The target was a DNA-binding response regulator from Pseudoalteromonas.

Target sequence: MQTTAIKVHLVDDQHLVRAGLASLLALDKRIQVSGESVDGQAFLECYQQGNVDADVILLDVRMPRLDGIGVLQALAKYHAPPCLILTTFNDSDILFRAIEHNAKGFMLKDASLEELVAGIIALSQGGSVLQQALKEAVMAKQRSVVTPQVQGLTAREQQILQLICAGYANKEIAAKLHKAPGTIRNAVSTILAKLEVRDRTQATIKAIELGLYCAANTPSD

Starting minibinder sequence: SPRKRRIARILAALLKRGLADMVQFIEDFANGKDDLTADEVIKQFEQHVGLMRQAVLSLKRKLQ

Backbone model:
């Protein structure tokens, strides 16, 4: 539980979207909008001057001059706060590029206040988030191709990957597969290494990109 | 009731915060002060309305 509000900096070139986000976030006392930037270049200049006081950055992807990917690339050399990527629709190529540049959260701009606050809290605590509606939207645009052997995944690893992508925690996966939690932790680490990603959110997005995830293949109890 | 009065104040505050910004944004477009097309202006307006809808839905859930 935070005893002080989580500070959020908004980066979006669309004035009314930025204003609407600020108004929405103001409804929850756990969040404080501590700053705003009208585009990625203005944000980066403000950040480099030491004028950004934020725990989480809410970052639009499509902006003139310096887009959200460019901001992520520029932040890679700093110890910057985590970025929550906000997008208007399943922009799957942008989503996949954001993983490569260490984005920690991904949501649609029309997310509920409760989802947005939960994502901000998770990021402020070192976690990651992938909004379910965004995951579903990206999957709906994907051609149905499943080629687990291309990535060197064993049948067991592919099964575990399906459960990761469906959102199950390691304890839940262990229970479903009748394995010790330590065994699942080790398998998850191996899967992350084989996919060349740093966490489960990135693994989910990568699996969707490569056609390795199909919801119909998720084991049931 | 005190609960209904609190919700009305929140809704009024949401309207007041957004109204001046929305009017100024639309006036800037009408006066040619930006490079936005009509479609782009309408789209931003639609997204702002969607964000306000999310605020109302949050309040509705708190009533339940």
């Amino acid at each position: 539980m935070q005893t002080t509000a989580i500070k959020v900096h908004l980066v979006d070139d669309q004035h009314l979207v930025r204003a609407g986000l600020a108004s929405l976030l103001a409804l929850d006392k756990r969040i404080q909008v501590s700053g705003e930037s009208v585009d990625g270049q203005a944000f980066l200049e403000c950040y480099q001057q030491g004028n950004v006081d934020a725990d989480v950055i809410l970052l639009d992807v499509r902006m003139p001059r310096l887009d959200g990917i460019g901001v992520l690339q520029a932040l890679a050399k700093y110890h910057a706060p985590p970025c929550l990527i906000l997008t208007t629709f399943n922009d799957s190529d942008i989503l996949f590029r954001a993983i490569e540049h260490n984005a920690k959260g991904f949501m649609l701009k029309d997310a509920s206040l409760e989802e947005l606050v939960a994502g901000i809290i998770a990021l402020s605590q070192g976690g990651s988030v992938l909004q379910q509606a965004l995951k579903e939207a990206v999957m709906a645009k994907q051609r149905s191709v499943v080629t687990p052997q291309v990535q060197g995944l064993t049948a067991r690893e592919q099964q575990i990957l399906q459960l990761i992508c469906a959102g199950y925690a390691n304890k839940e996966i262990a229970a479903k597969l009748h394995k010790a939690p330590g065994t699942i932790r080790n398998a998850v680490s191996t899967i992350l290494a084989k996919l060349e990603v740093r966490d489960r959110t990135q693994a989910t997005i990568k699996a969707i990109e490569l056609g390795l995830y199909c919801a119909a293949n998720t084991p049931s109890d | 009731s005190p609960r209904k009065r609190r919700i009305a104040r929140i809704l009024a505050a949401l309207l007041k915060r957004g109204l001046a910004d929305m009017v100024q944004f639309i006036e800037d477009f009408a006066n040619g002060k930006d490079d936005l097309t009509a479609d782009e202006v309408i789209k931003q307006f639609e997204q702002h309305v969607g964000l306000m809808r999310q605020a109302v839905l949050s309040l509705k859930r708190k009533l339940q």

Structures and outcomes alike were computed rather than measured, with each effect judged by comparing predicted interfaces.

The first variant carried Leu51Ala in the binder's second helix, where the leucine had rested against the target's Val17, Gly20 and Leu21. It underperformed the starting sequence in silico, which remained the working design. The variant could not be placed reliably on the target, so its contacts were uncertain. A methyl group was probably too small to cover this nonpolar patch.

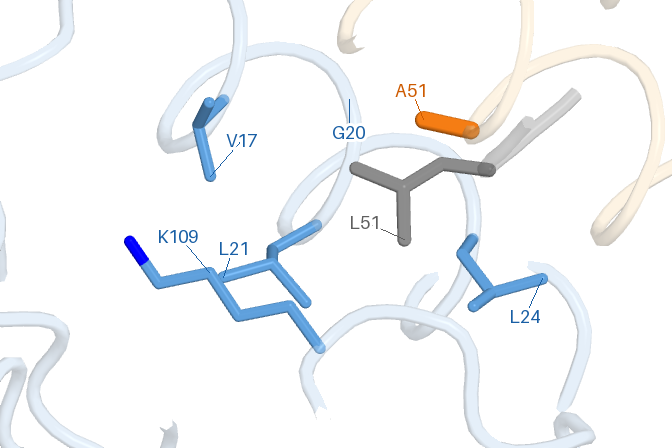
Leu51Ala laid onto the earlier design's pose, with the old side chain gray, the new one orange, and target Val17, Gly20, Leu21, Leu24 and Lys109 blue. Each close-up shows one of several predicted models, with close polar atoms joined by dashes; a bond that most other predictions lack is treated as absent in the text.

Gln54Phe, one turn along, put an aromatic ring in place of a glutamine that touched target Leu24, Ala111 and Ser112. This variant underperformed and was set aside. No dependable binding geometry emerged, but a rigid ring without hydrogen-bonding groups may have been a poor match for the adjacent target loop.

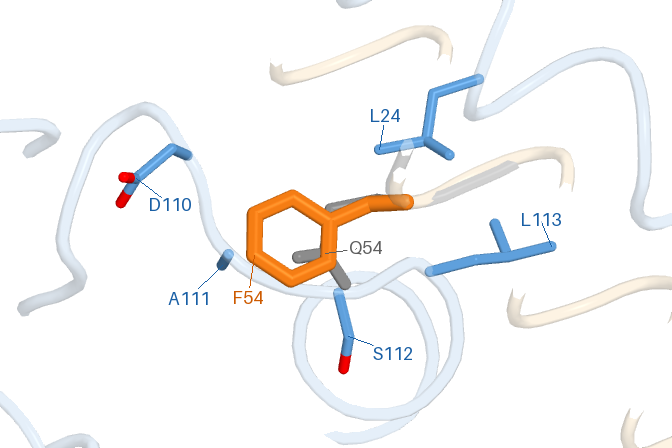
Gln54Phe beside target Leu24, Asp110, Ala111, Ser112 and Leu113.

In the binder's first helix, Asp21Lys reversed the charge of a residue that only grazed target His15, Leu16 and Ala19. The computed result was essentially a tie, and the aspartate stayed. The lysine lay against target Ala19, while binder Phe45 lost contact with target Leu16. The sign of the charge seemed to matter little at this edge of the interface.

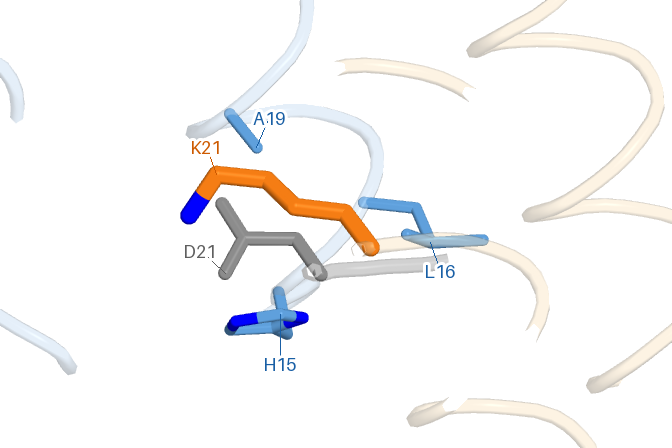
Asp21Lys near target His15, Leu16 and Ala19.

Ala55Val enlarged a second-helix residue that had made glancing contact with target Leu24 and Leu27. Valine underperformed alanine in silico and was dropped. With no trustworthy arrangement of the complex, contacts could not explain why. The branched side chain may have crowded the target helix, or its lower helix propensity may have unsettled the binder.

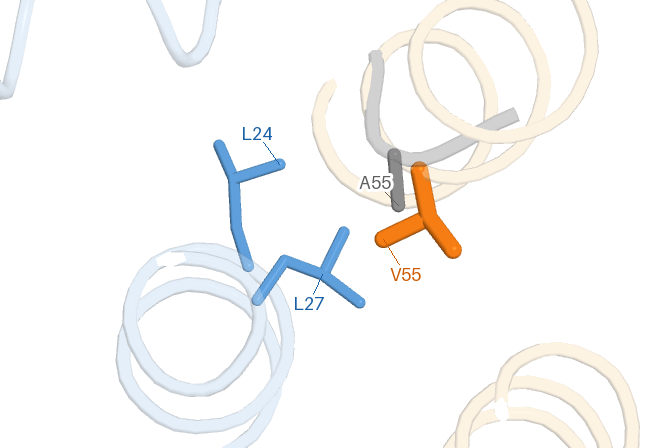
Ala55Val with target Leu24 and Leu27.

Lys16Arg exchanged one positive side chain for another at a first-helix position with no persistent target contact. Predicted performance was about level, leaving the working design as it was. The arginine found no lasting partner either, consistent with a conservative change outside the interface.

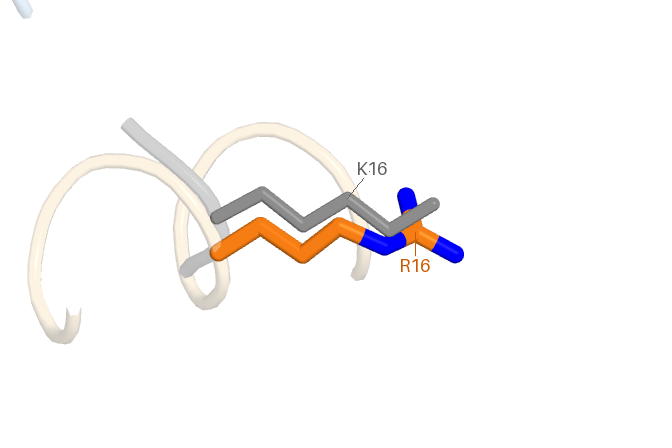
Lys16Arg, with no target residue near enough to be drawn.

Phe45Val replaced a second-helix ring that leaned on target Leu16 with a smaller hydrophobic group. The variant outperformed the working design in silico and took its place. Valine still touched target Leu16, so the contacts alone did not account for the gain. Possibly it fitted more easily around a leucine also approached by binder Met22, Phe25, Gln44 and His48.

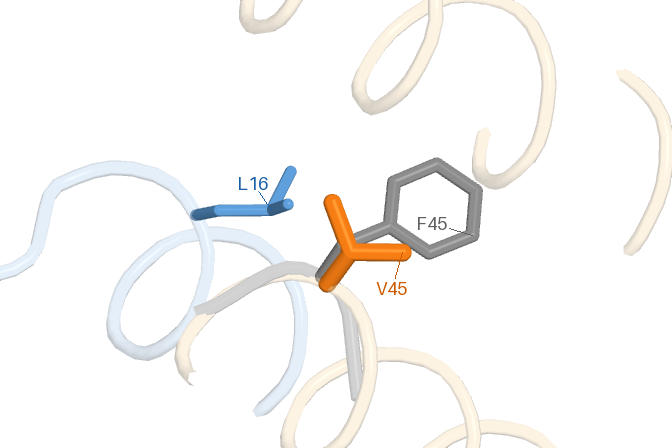
Phe45Val next to target Leu16.

On that background, Leu11Tyr lengthened a first-helix side chain that had no consistent contact with the target. Tyrosine outperformed leucine in the models and was carried forward. It reached target Leu27, plausibly extending the hydrophobic interface. Elsewhere, binder Gln44 gained contact with target Val17, and binder Gln54 formed a hydrogen bond to the backbone of target Asp110. Binder Met22 drew away from target Leu16, while binder Ser58 lost its packing with target Leu113 and its hydrogen bond to target Glu114.

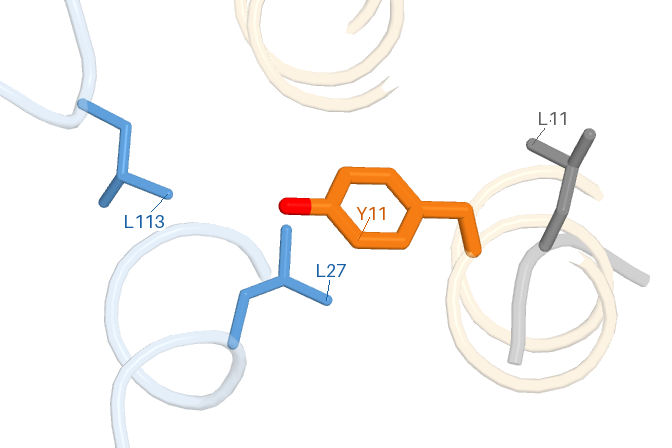
Leu11Tyr with target Leu27 and Leu113.

Ser58Met altered that second-helix serine, which now only brushed target Leu113 and Glu114. In silico the variant underperformed, so serine was retained. Methionine settled against both target residues, but binder Gln54 lost its hydrogen bond to target Asp110 and its contact with target Ala111. The added bulk may have made local contacts at the expense of the fit along the neighboring loop.

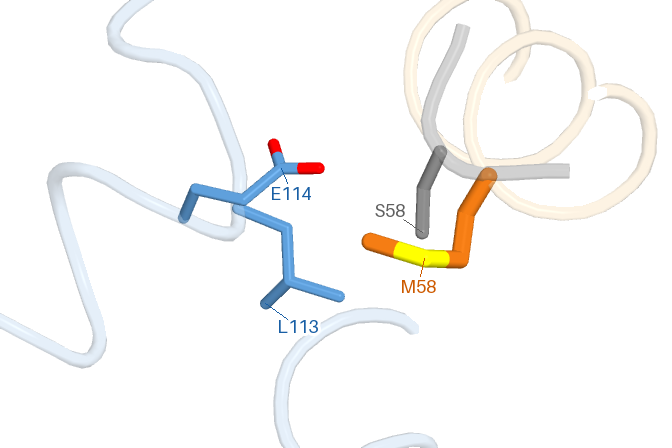
Ser58Met beside target Leu113 and Glu114.

Gln54Arg introduced a longer, charged side chain where glutamine touched target Leu24, Ala111 and Ser112 and bonded to the Asp110 backbone. It underperformed the working design and was not kept. Arginine contacted target Leu24 and Asp110 and hydrogen-bonded to the backbones of Asp110 and Ala111, but no longer packed against Ala111 or Ser112. Since phenylalanine had also fallen short, the site probably favored glutamine's combination of moderate size and neutral polarity.

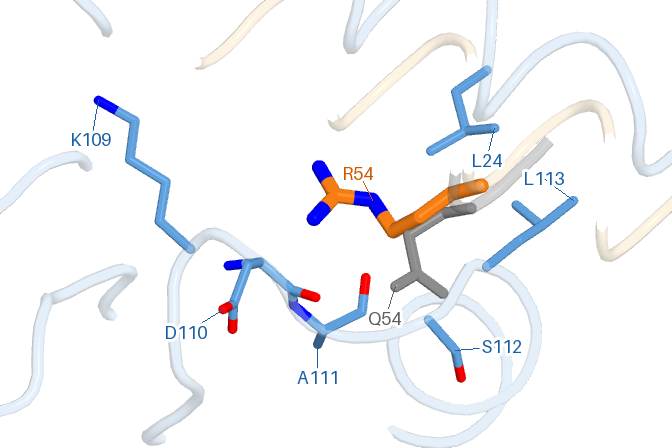
Gln54Arg among target Leu24, Lys109, Asp110, Ala111, Ser112 and Leu113.

Leu14Ala trimmed a first-helix side chain lying against target Ser23 and Leu27. This variant outperformed its parent in silico and became the working design. Alanine kept the contact with target Leu27 and gave up Ser23, while binder Ser58 regained its packing with target Leu113. A smaller residue here may have let the binder's helices seat more comfortably.

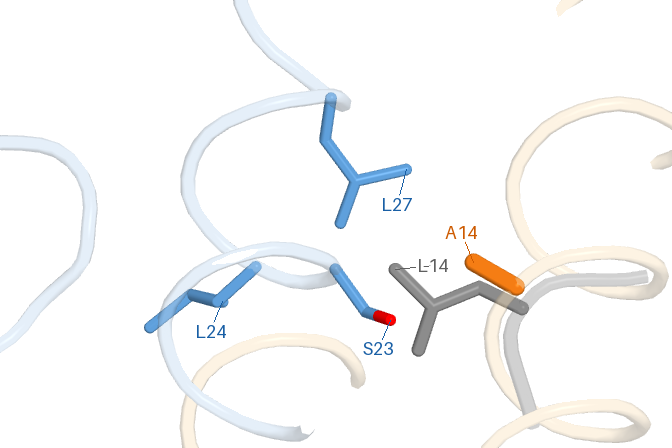
Leu14Ala facing target Ser23, Leu24 and Leu27.

Phe25Arg placed a charge in the first helix where the ring had covered target His15 and Leu16. The variant underperformed by a wide margin and was discarded. Arginine touched only Leu16 of that pair. Losing the aromatic surface while bringing a charged group next to a hydrophobic residue was the likely cost.

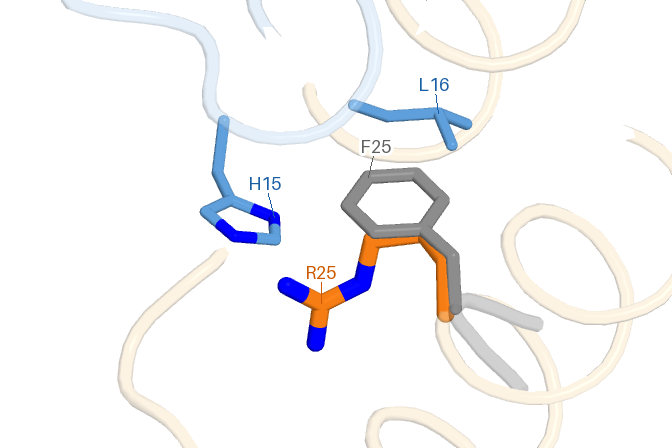
Phe25Arg with target His15 and Leu16.

Phe25Ser exchanged the same ring, with its contacts to target His15 and Leu16, for a small, neutral, polar group. Serine also underperformed in silico, and phenylalanine stayed. Again only the contact with target Leu16 survived. Together, the two variants suggested a preference for a broad nonpolar side chain, with arginine's charge perhaps explaining its larger penalty.

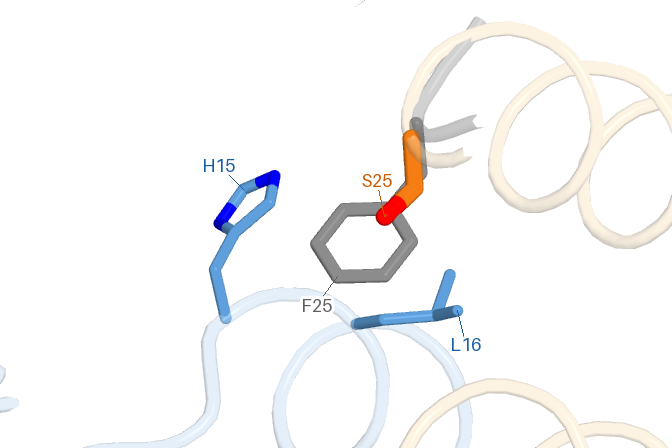
Phe25Ser with target His15 and Leu16.

Lys43Leu made a second-helix position hydrophobic where lysine had just skimmed target Gln14. The predictions showed little difference, and the mutation was not adopted. Leucine made no sustained contact with the target, so its nonpolar surface apparently had nothing to cover.

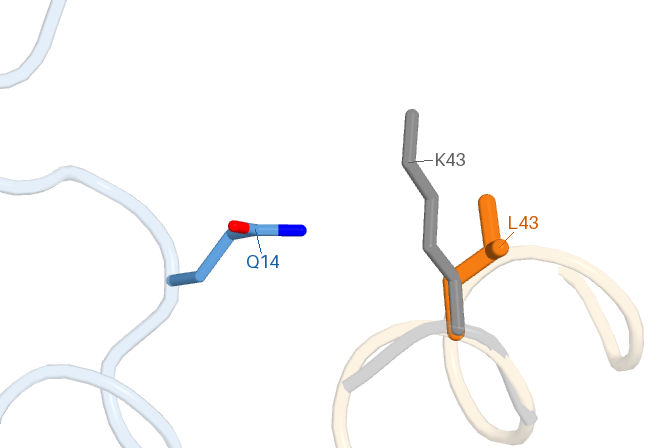
Lys43Leu near target Gln14.

Gly18Met added a side chain at a first-helix position that had lacked any stable target contact. The variant outperformed the working design in silico, and the mutation was kept. Methionine lay across target Gly20 and Ser23. Its flexible chain probably filled space left by those small residues, and replacing glycine may also have steadied the binder's helix.

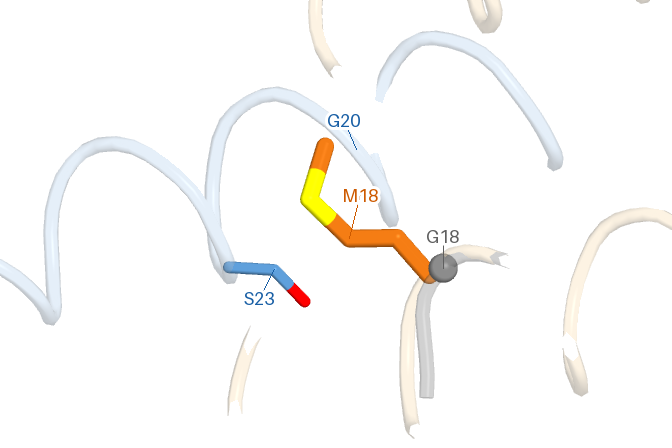
Gly18Met opposite target Gly20 and Ser23.

Leu51Tyr brought a larger, aromatic residue to the position where leucine met target Val17, Gly20 and Leu21. The two performed comparably in silico, so leucine remained. Tyrosine preserved those contacts and reached target Leu24, while binder Gln47 touched target Lys109 and hydrogen-bonded to its backbone. Taken with the alanine variant, this suggested that the site needed sufficient hydrophobic bulk but gained little from more.

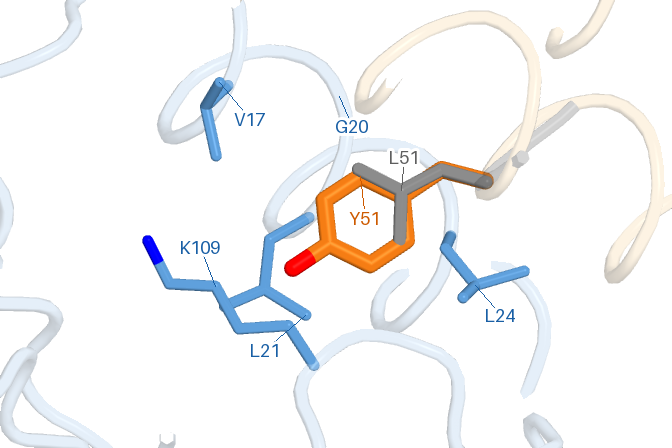
Leu51Tyr among target Val17, Gly20, Leu21, Leu24 and Lys109.

Lys60Ile removed a charge near the end of the second helix, where lysine had no regular partner on the target. The variant neither outperformed nor underperformed appreciably, and lysine was retained. Isoleucine likewise stayed out of the interface, the probable reason it made so little difference.

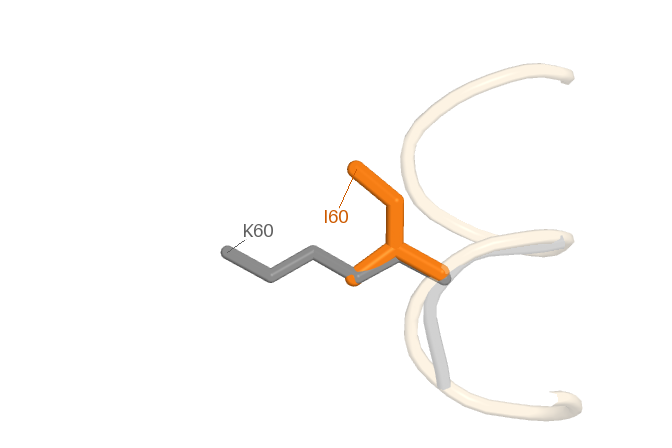
Lys60Ile, with no target residue within drawing distance.

The best design overall combined Phe45Val, Leu11Tyr, Leu14Ala and Gly18Met. It far outperformed the starting minibinder in silico, and its interface was predicted with confidence.

Final sequence: SPRKRRIARIYAAALKRMLADMVQFIEDFANGKDDLTADEVIKQVEQHVGLMRQAVLSLKRKLQ

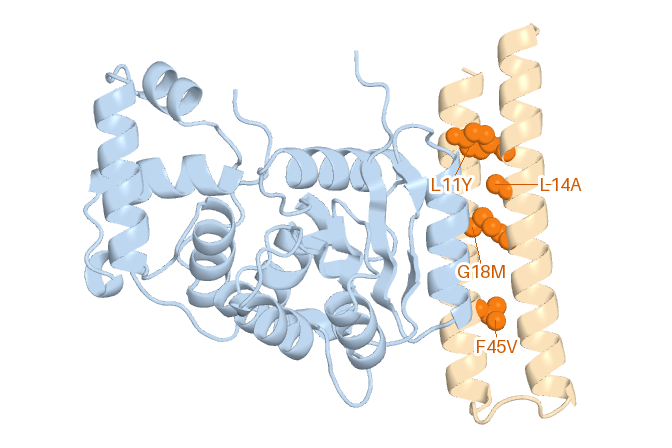
The whole final complex, with the target pale blue, the binder pale orange, and the side chains that differ from the start as orange spheres.

The predictions favored a binder that covered the target's helical surface from Leu16 to Leu27 with nonpolar side chains of well-matched size. On the binder, that meant an aromatic ring at position 25 against target Leu16, leucine or tyrosine at 51 over target Val17, Gly20 and Leu21, methionine at 18 across target Gly20 and Ser23, and tyrosine at 11 reaching target Leu27. Smaller residues were preferred alongside them: alanine at 14 and 55, and valine at 45, although Val45 was no longer among the final contacts.

Polar contacts bordered this surface in the final model. Binder Gln44 hydrogen-bonded to the target backbone at His15 and Leu16, and binder His48 at Leu16. Binder Gln54 bonded to the backbone of target Asp110, while target Glu114 took a hydrogen bond from binder Ser58 and formed a salt bridge with binder Arg61. Positions 44, 48 and 61 were never varied, so their importance rested on modelled contacts alone. The predictions were largely indifferent to the mutations tried at peripheral binder positions 16, 21, 43 and 60. They disfavored shrinking position 51 to alanine, the bulkier residues tried at 54, 55 and 58, and polar replacements for the ring at 25, above all arginine.